Side-chain choices in a minibinder for a DUF1801 protein

How can a small protein grip a helical surface where nonpolar side chains lie among hydroxyl groups and charges? It has to cover the oily parts without stranding polar groups away from water. That is the problem posed by this site on a DUF1801 domain-containing protein from Alphaproteobacteria. Nothing here is measured in the laboratory: all structures and effects on binding are computed.

Target sequence: MEMSAPVAAAFAGFPPETQTGLRALRALILSVAADTPEAGRLSEELRWGQPAYLTPETGAGTTLRLGVAKSGGFALFVHCQTSLIDEFRELAGSDWPVEGRRAILFDETGVTDAIMDPALRLLIRRALTYHLKRRAAG

Starting binder sequence: NLSKEELKKVLSKRVYDKAKRLFGDKLSDKEIKKHVSSFEELVDYMSKEDQEALYKEFMKYLIRKYGKPEDLNQ

The two are predicted to dock like this:
């Protein structure tokens, strides 16, 4: 997926120390989407000035966003009304820093350790198929 | 003036060669190749400039996981 000029500007505007991590998270989201055909075509847009990832073709997922965290470092944001953060903590353990029900937190010094954790890949897949699994189960 | 695909191959070979040199007594060839595949999966979605930045961070990750503390100062 080629990055649009507005999204490219948003990535370039993040603090330099967060850019490698945020671009690696983007790469992970795109990789998971490519391996998740039931989610359909991924859309990369801006929401609140932040890169955002949606599944408009299928409606299968819930929105993921990337940005900096108020606490420092950077974050993967999820919709606060989902169970995604709770599901993530069950997989990754309760020690992984989160912000409420809306954000998974990262610091710049261990970004690759975090991105290589299989729990994060599973969270992203769950986000991209959030409504499908609920409908299939129901 | 390498293409994105040529750079990916160069960086992937560097990951493999350095991992074998530093961690060949701890990791099998299959395990090293799995790490190379993980690296390649991410760089497929990154510009050439970002691939080089990720390579540096990815090697730091491997050294932290399997190496000695002094390897991070290299």
């Amino acid at each position: 997926m080629e990055m649009s000029a507005p999204v490219a500007a948003a990535f370039a505007g993040f603090p330099p120390e967060t850019q490698t991590g945020l671009r690696a998270l983007r790469a992970l989201i795109l990789s998971v989407a490519a391996d998740t055909p039931e989610a359909g075509r991924l859309s990369e847009e801006l929401r609140w000035g932040q890169p955002a990832y949606l599944t408009p073709e299928t409606g299968a997922g819930t929105t993921l966003r990337l940005g900096v965290a108020k606490s420092g470092g950077f974050a993967l944001f999820v919709h606060c009304q989902t169970s995604l953060i709770d599901e993530f903590r069950e997989l990754a353990g309760s020690d992984w820093p989160v912000e409420g029900r809306r954000a998974i937190l990262f610091d710049e010094t261990g970004v690759t350790d975090a991105i290589m954790d299989p729990a994060l890949r599973l969270l992203i897949r769950r986000a991209l198929t959030y409504h499908l699994k609920r409908r299939a189960a129901g | 003036n390498l293409s994105k695909e040529e750079l990916k191959k160069v960086l992937s070979k560097r990951v493999y060669d350095k991992a074998k040199r530093l961690f060949g007594d701890k990791l099998s060839d299959k395990e090293i190749k799995k790490h190379v595949s993980s690296f390649e999966e991410l760089v497929d979605y990154m510009s050439k400039e970002d691939q080089e930045a990720l390579y540096k961070e990815f090697m730091k990750y491997l050294i932290r996981k399997y190496g000695k503390p002094e390897d991070l100062n290299q």

Each variant is made from and compared with the incumbent, the best design so far. Mutated residues always belong to the binder, and the residues they touch to the target.

What happens with Leu42 to Met and Met46 to Ala, when the leucine rests on the target's Ala27, Leu28 and Ile115, and the methionine on Arg23 and Ala27?

Result: Predicted binding is greatly reduced, and no reliable pose emerges. Disturbed packing around Ala27 is a likely cause, though either mutation could be responsible.

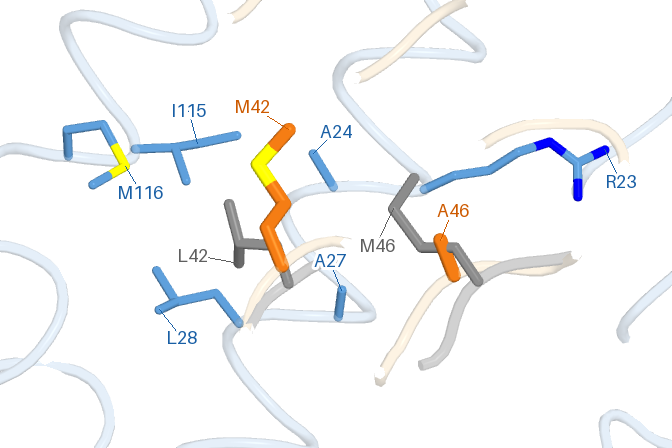
Leu42 to Met and Met46 to Ala are overlaid on the earlier pose near target Ala27, with old side chains gray, new ones orange and target residues blue. These views use one predicted model apiece and draw its polar contacts as dashes; the discussion ignores those that don't recur across predictions.

What does Glu57 to Met do in the third helix, where the glutamate only grazes target Thr20 and Thr112?

Result: The variant is predicted to bind better and becomes the incumbent. Met57 settles against Thr20, probably because an uncharged, flexible chain covers threonine's methyl group more readily than a carboxylate does.

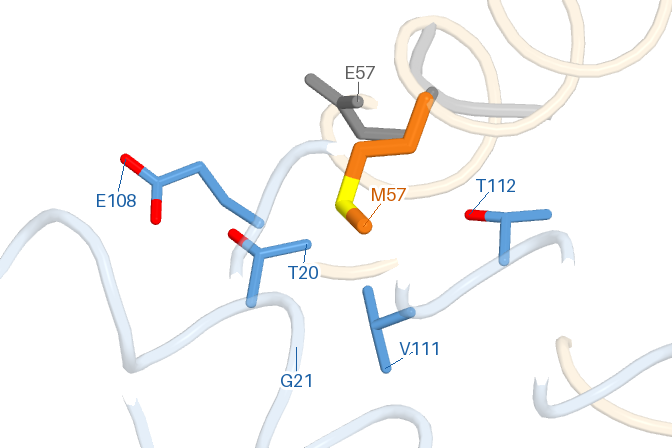
Glu57 to Met is shown with target Thr20, Val111 and Thr112.

Glu41 hydrogen-bonds to target Ser31 and forms a salt bridge with Arg121, while Ala53 lies against Thr20. How do Glu41 to Asn and Ala53 to Gln fare?

Result: The pair is computed to be unfavorable. Gln53 still meets Thr20, but Asn41 loses Arg121 and scarcely reaches Ser31, suggesting that the shorter, neutral side chain is the cost.

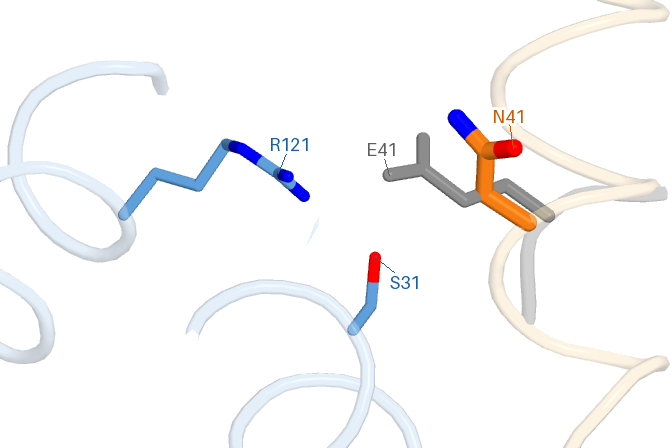
Glu41 to Asn appears beside target Ser31 and Arg121.

What about Met57 to Ser with Tyr61 to Lys, given that the methionine touches target Thr20 and the tyrosine covers Thr112, Asp113 and Met116?

Result: This variant is predicted to bind far worse and cannot be placed with confidence. Giving up both a long nonpolar chain and an aromatic ring probably strips packing from the third helix.

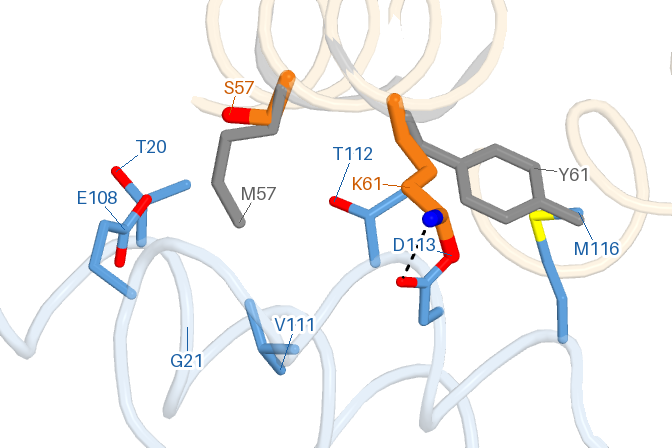
Met57 to Ser and Tyr61 to Lys are drawn with target Thr20, Thr112, Asp113 and Met116.

Asp50 forms a salt bridge with target Arg23. What follows from Asp50 to Trp, together with Tyr61 to Leu over Thr112, Asp113 and Met116?

Result: Predicted binding is sharply reduced, with no dependable pose. Tryptophan cannot supply the charge and leucine lacks the ring, so both may contribute.

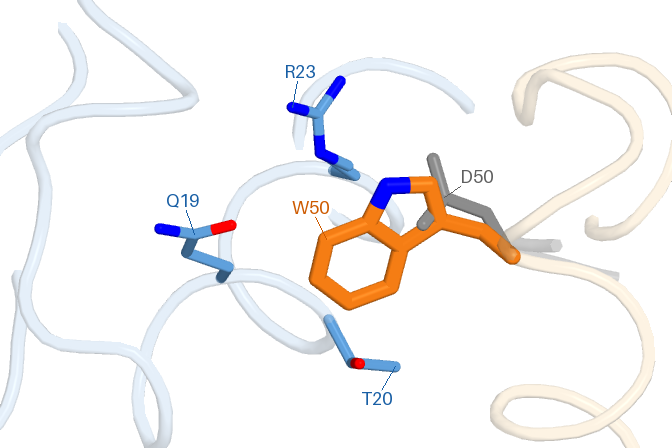
Asp50 to Trp is overlaid on the earlier pose near target Arg23.

How does the binder respond to Leu42 to Asp and Leu54 to Ile, where the first leucine contacts target Ala27, Leu28 and Ile115 and the second skims Thr20 and Ala24?

Result: The combination is computed to be highly unfavorable, leaving the pose uncertain. Burying a charge among nonpolar residues is the likelier cause, although that mutation is not tested alone.

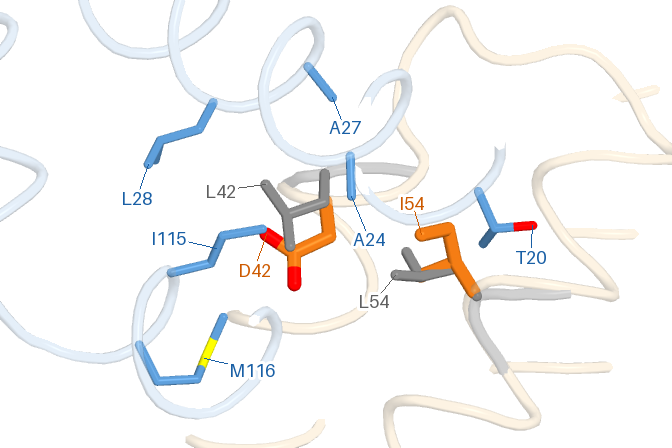
Leu42 to Asp and Leu54 to Ile are laid onto the earlier pose by target Ala24, Ala27 and Leu28.

The binder's Phe23, in the first helix, has no lasting target contact, while Phe58 leans on target Met116. What comes of Phe23 to Leu and Phe58 to Val?

Result: Predicted binding is improved, and both mutations carry forward. Val58 still touches Met116, now joined by binder His35. Binder Glu41 loses its hold on Ser31, and binder Arg64 its hydrogen bond to the Thr109 backbone. These mixed changes do not clearly explain the gain or single out either mutation.

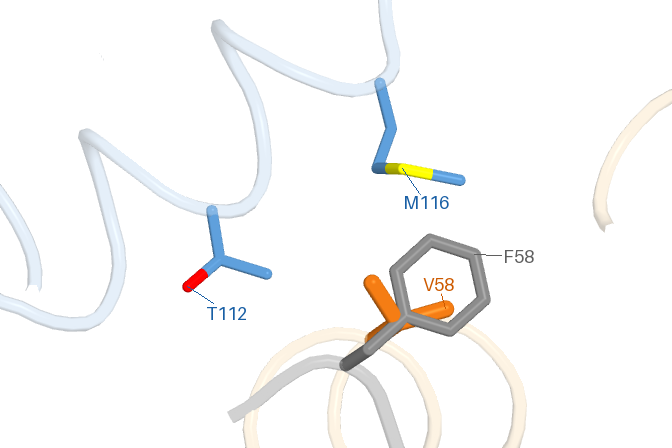
Phe58 to Val is shown with target Thr112 and Met116.

What is the effect of Leu42 to Glu and Met46 to Asp, when the leucine sits on target Ala27, Leu28 and Ile115 and the methionine on Arg23, Ala24 and Ala27?

Result: The variant is predicted to bind much worse, and its placement is unresolved. Both carboxylates would probably have to shed water against a largely nonpolar patch.

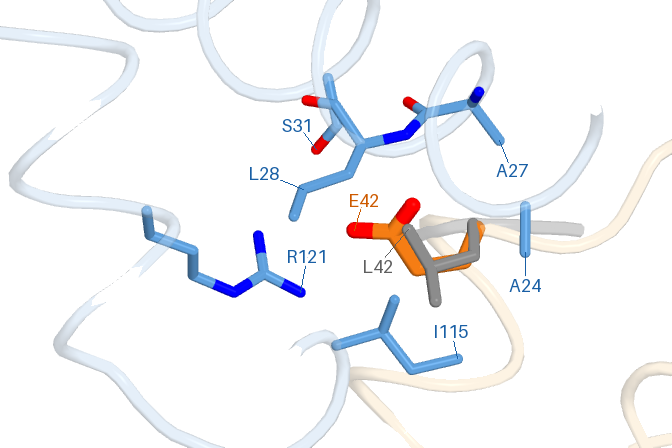
Leu42 to Glu is overlaid on the earlier pose near target Ala27, Leu28 and Ile115.

Tyr45, in the second helix, lies across target Ala27, Leu30 and Ser31 and makes a backbone hydrogen bond with Arg26. What does Tyr45 to Gly do?

Result: This single mutation is computed to be strongly unfavorable, with no trustworthy pose. Glycine removes the ring's broad packing surface and may also loosen the helix.

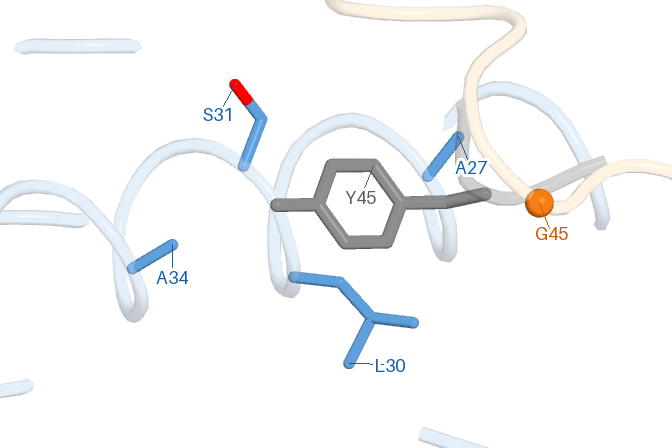
Tyr45 to Gly is laid onto the earlier pose beside target Ala27, Leu30 and Ser31.

How does Met57 to Ser fare alone, with the methionine now touching target Thr20 and Thr112?

Result: Predicted binding is greatly reduced. Ser57 keeps Thr112 but loses Thr20, apparently being too short to span both.

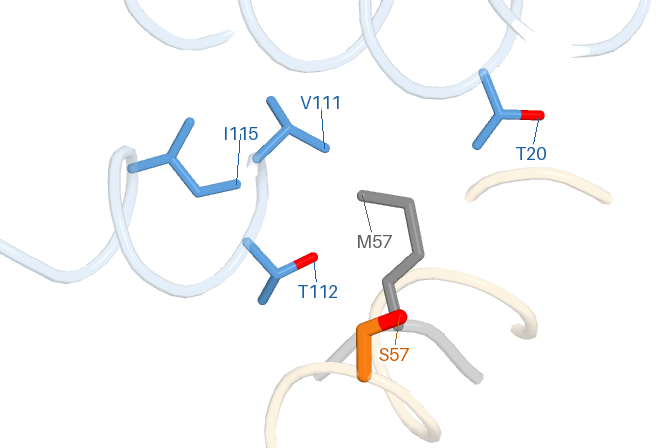
Met57 to Ser appears with target Thr20 and Thr112.

Met46 reaches from a loop to target Arg23, Ala24 and Ala27. What happens with Met46 to Glu?

Result: The variant is predicted to bind far worse and has no well-defined pose. Although Arg23 could offer a charge partner, the two alanines seem to call for nonpolar cover.

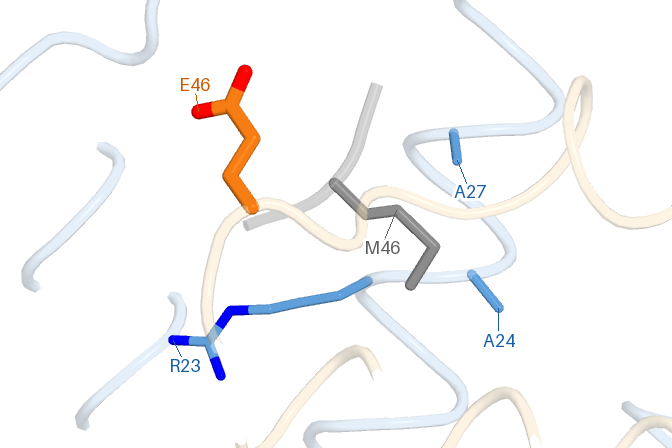
Met46 to Glu is overlaid on the earlier pose by target Arg23, Ala24 and Ala27.

What about Glu41 to Tyr, where the glutamate pairs with target Arg121?

Result: Predicted binding is reduced. Tyr41 merely brushes Ser31, and, as with asparagine, the missing salt bridge is the probable reason.

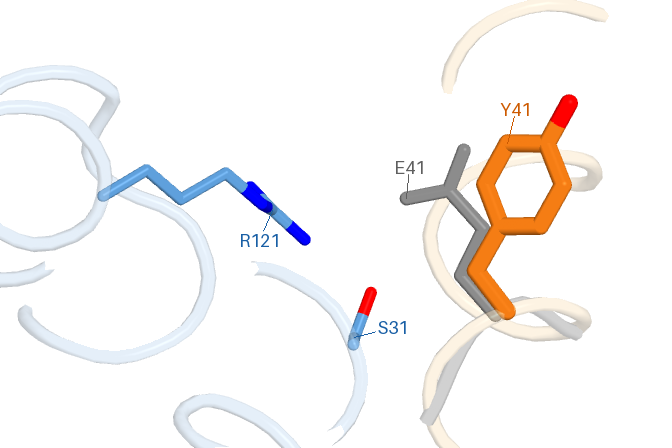
Glu41 to Tyr is drawn with target Ser31 and Arg121.

Leu54 makes only glancing contact with target Ala24 and Ile115, while Val58 rests on Met116. What follows from Leu54 to Phe and Val58 to Met?

Result: The pair is computed to be favorable and gives the new incumbent. Phe54 presses on Ala24, plausibly filling space above that small residue, and Met58 retains Met116. Elsewhere, binder Glu41 regains Ser31 and Met57 reaches Val111, while binder His35, Leu42 and Met46 release Met116, Ile115 and Arg23, respectively.

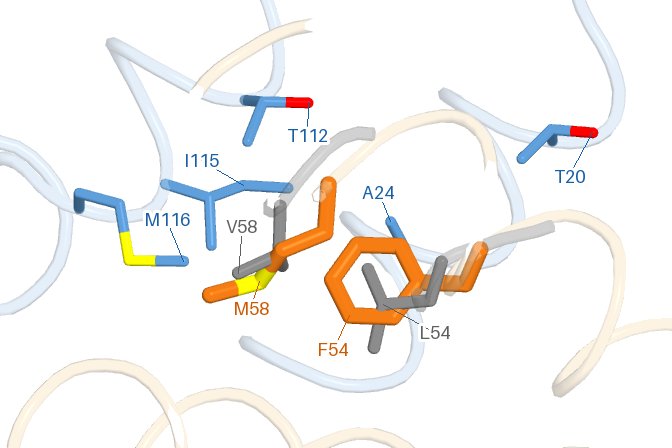
Leu54 to Phe and Val58 to Met are shown with target Ala24 and Met116.

What does Phe54 to Leu do, replacing the ring on target Ala24 while Met58 stays?

Result: Predicted binding is sharply reduced. Leu54 hardly reaches Thr20 and Ala24, and binder Met46's renewed contacts with Arg23 and Ala27 do not compensate. This points to Phe54 as the main source of the preceding gain.

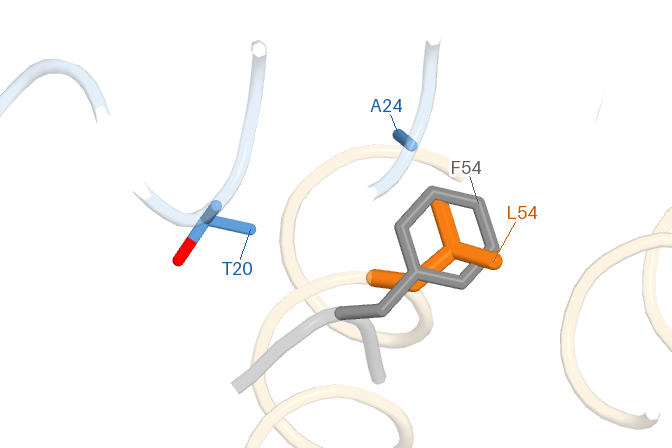
Phe54 to Leu appears beside target Thr20 and Ala24.

With Asp50 paired to target Arg23 and Phe54 against Ala24, how do Asp50 to Ala and Phe54 to Val fare?

Result: The variant is predicted to bind much worse, without a reliable pose. Valine presumably falls short as leucine does, so the separate cost of removing the charge is unknown.

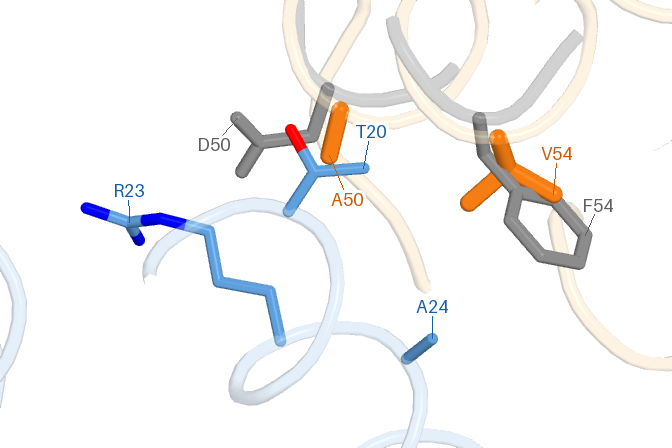
Asp50 to Ala and Phe54 to Val are laid onto the earlier pose near target Arg23 and Ala24.

What comes of Tyr45 to Gly with Asp50 to Glu, when the tyrosine engages target Arg26, Ala27, Leu30 and Ser31 and the aspartate holds Arg23?

Result: Together they are computed to be highly unfavorable, and the pose is uncertain. Glycine alone has a similar effect in an earlier incumbent, so little can be inferred about Glu50.

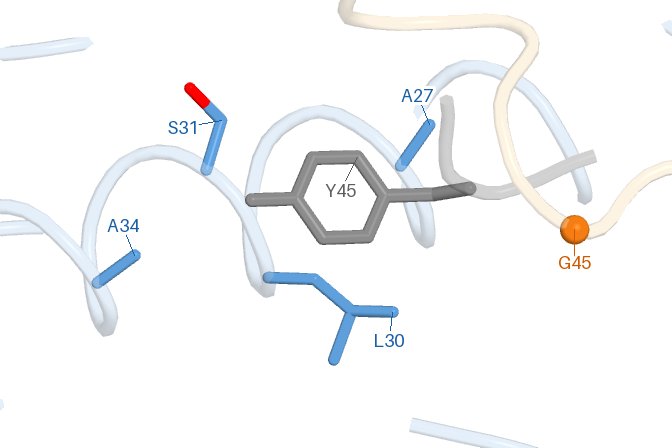
Tyr45 to Gly is shown with target Ala27, Leu30 and Ser31.

The best design overall is the variant that introduces Phe54 and Met58. It differs from the start by Phe23 to Leu, Leu54 to Phe, Glu57 to Met and Phe58 to Met, and is predicted to bind far better, with a confidently modelled interface.

Its sequence: NLSKEELKKVLSKRVYDKAKRLLGDKLSDKEIKKHVSSFEELVDYMSKEDQEAFYKMMMKYLIRKYGKPEDLNQ

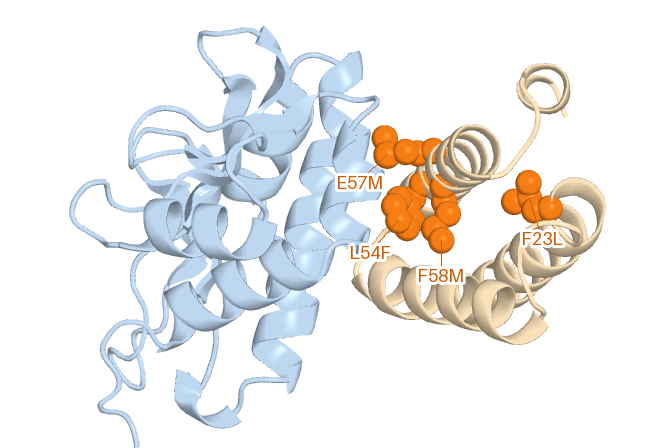
The whole final complex shows the target in pale blue and the binder in pale orange, with side chains that differ from the start as orange spheres.

What does this target want from a binder? The predictions favor substantial nonpolar side chains along the target helix bearing Thr20, Ala24 and Ala27. The clearest evidence is for Tyr45 across Ala27, Leu30 and Ser31, Met46 and Phe54 on Ala24, and Met57 on Thr20 and nearby Val111. Leu42 on Ala27 and Leu28, and Tyr61 on Thr112, Asp113 and Met116, also appear important, though they change only in paired mutations. Binder position 58 reaches Met116 as phenylalanine, valine or methionine.

Around this core, the favored design matches charges: binder Glu41 with target Arg121, Asp50 with Arg23, and the untested Lys65 with Asp113. Only Glu41 is varied alone. The predictions argue against neutralizing it, placing carboxylates on the nonpolar patch, or shrinking the side chains at binder positions 45, 54 and 57.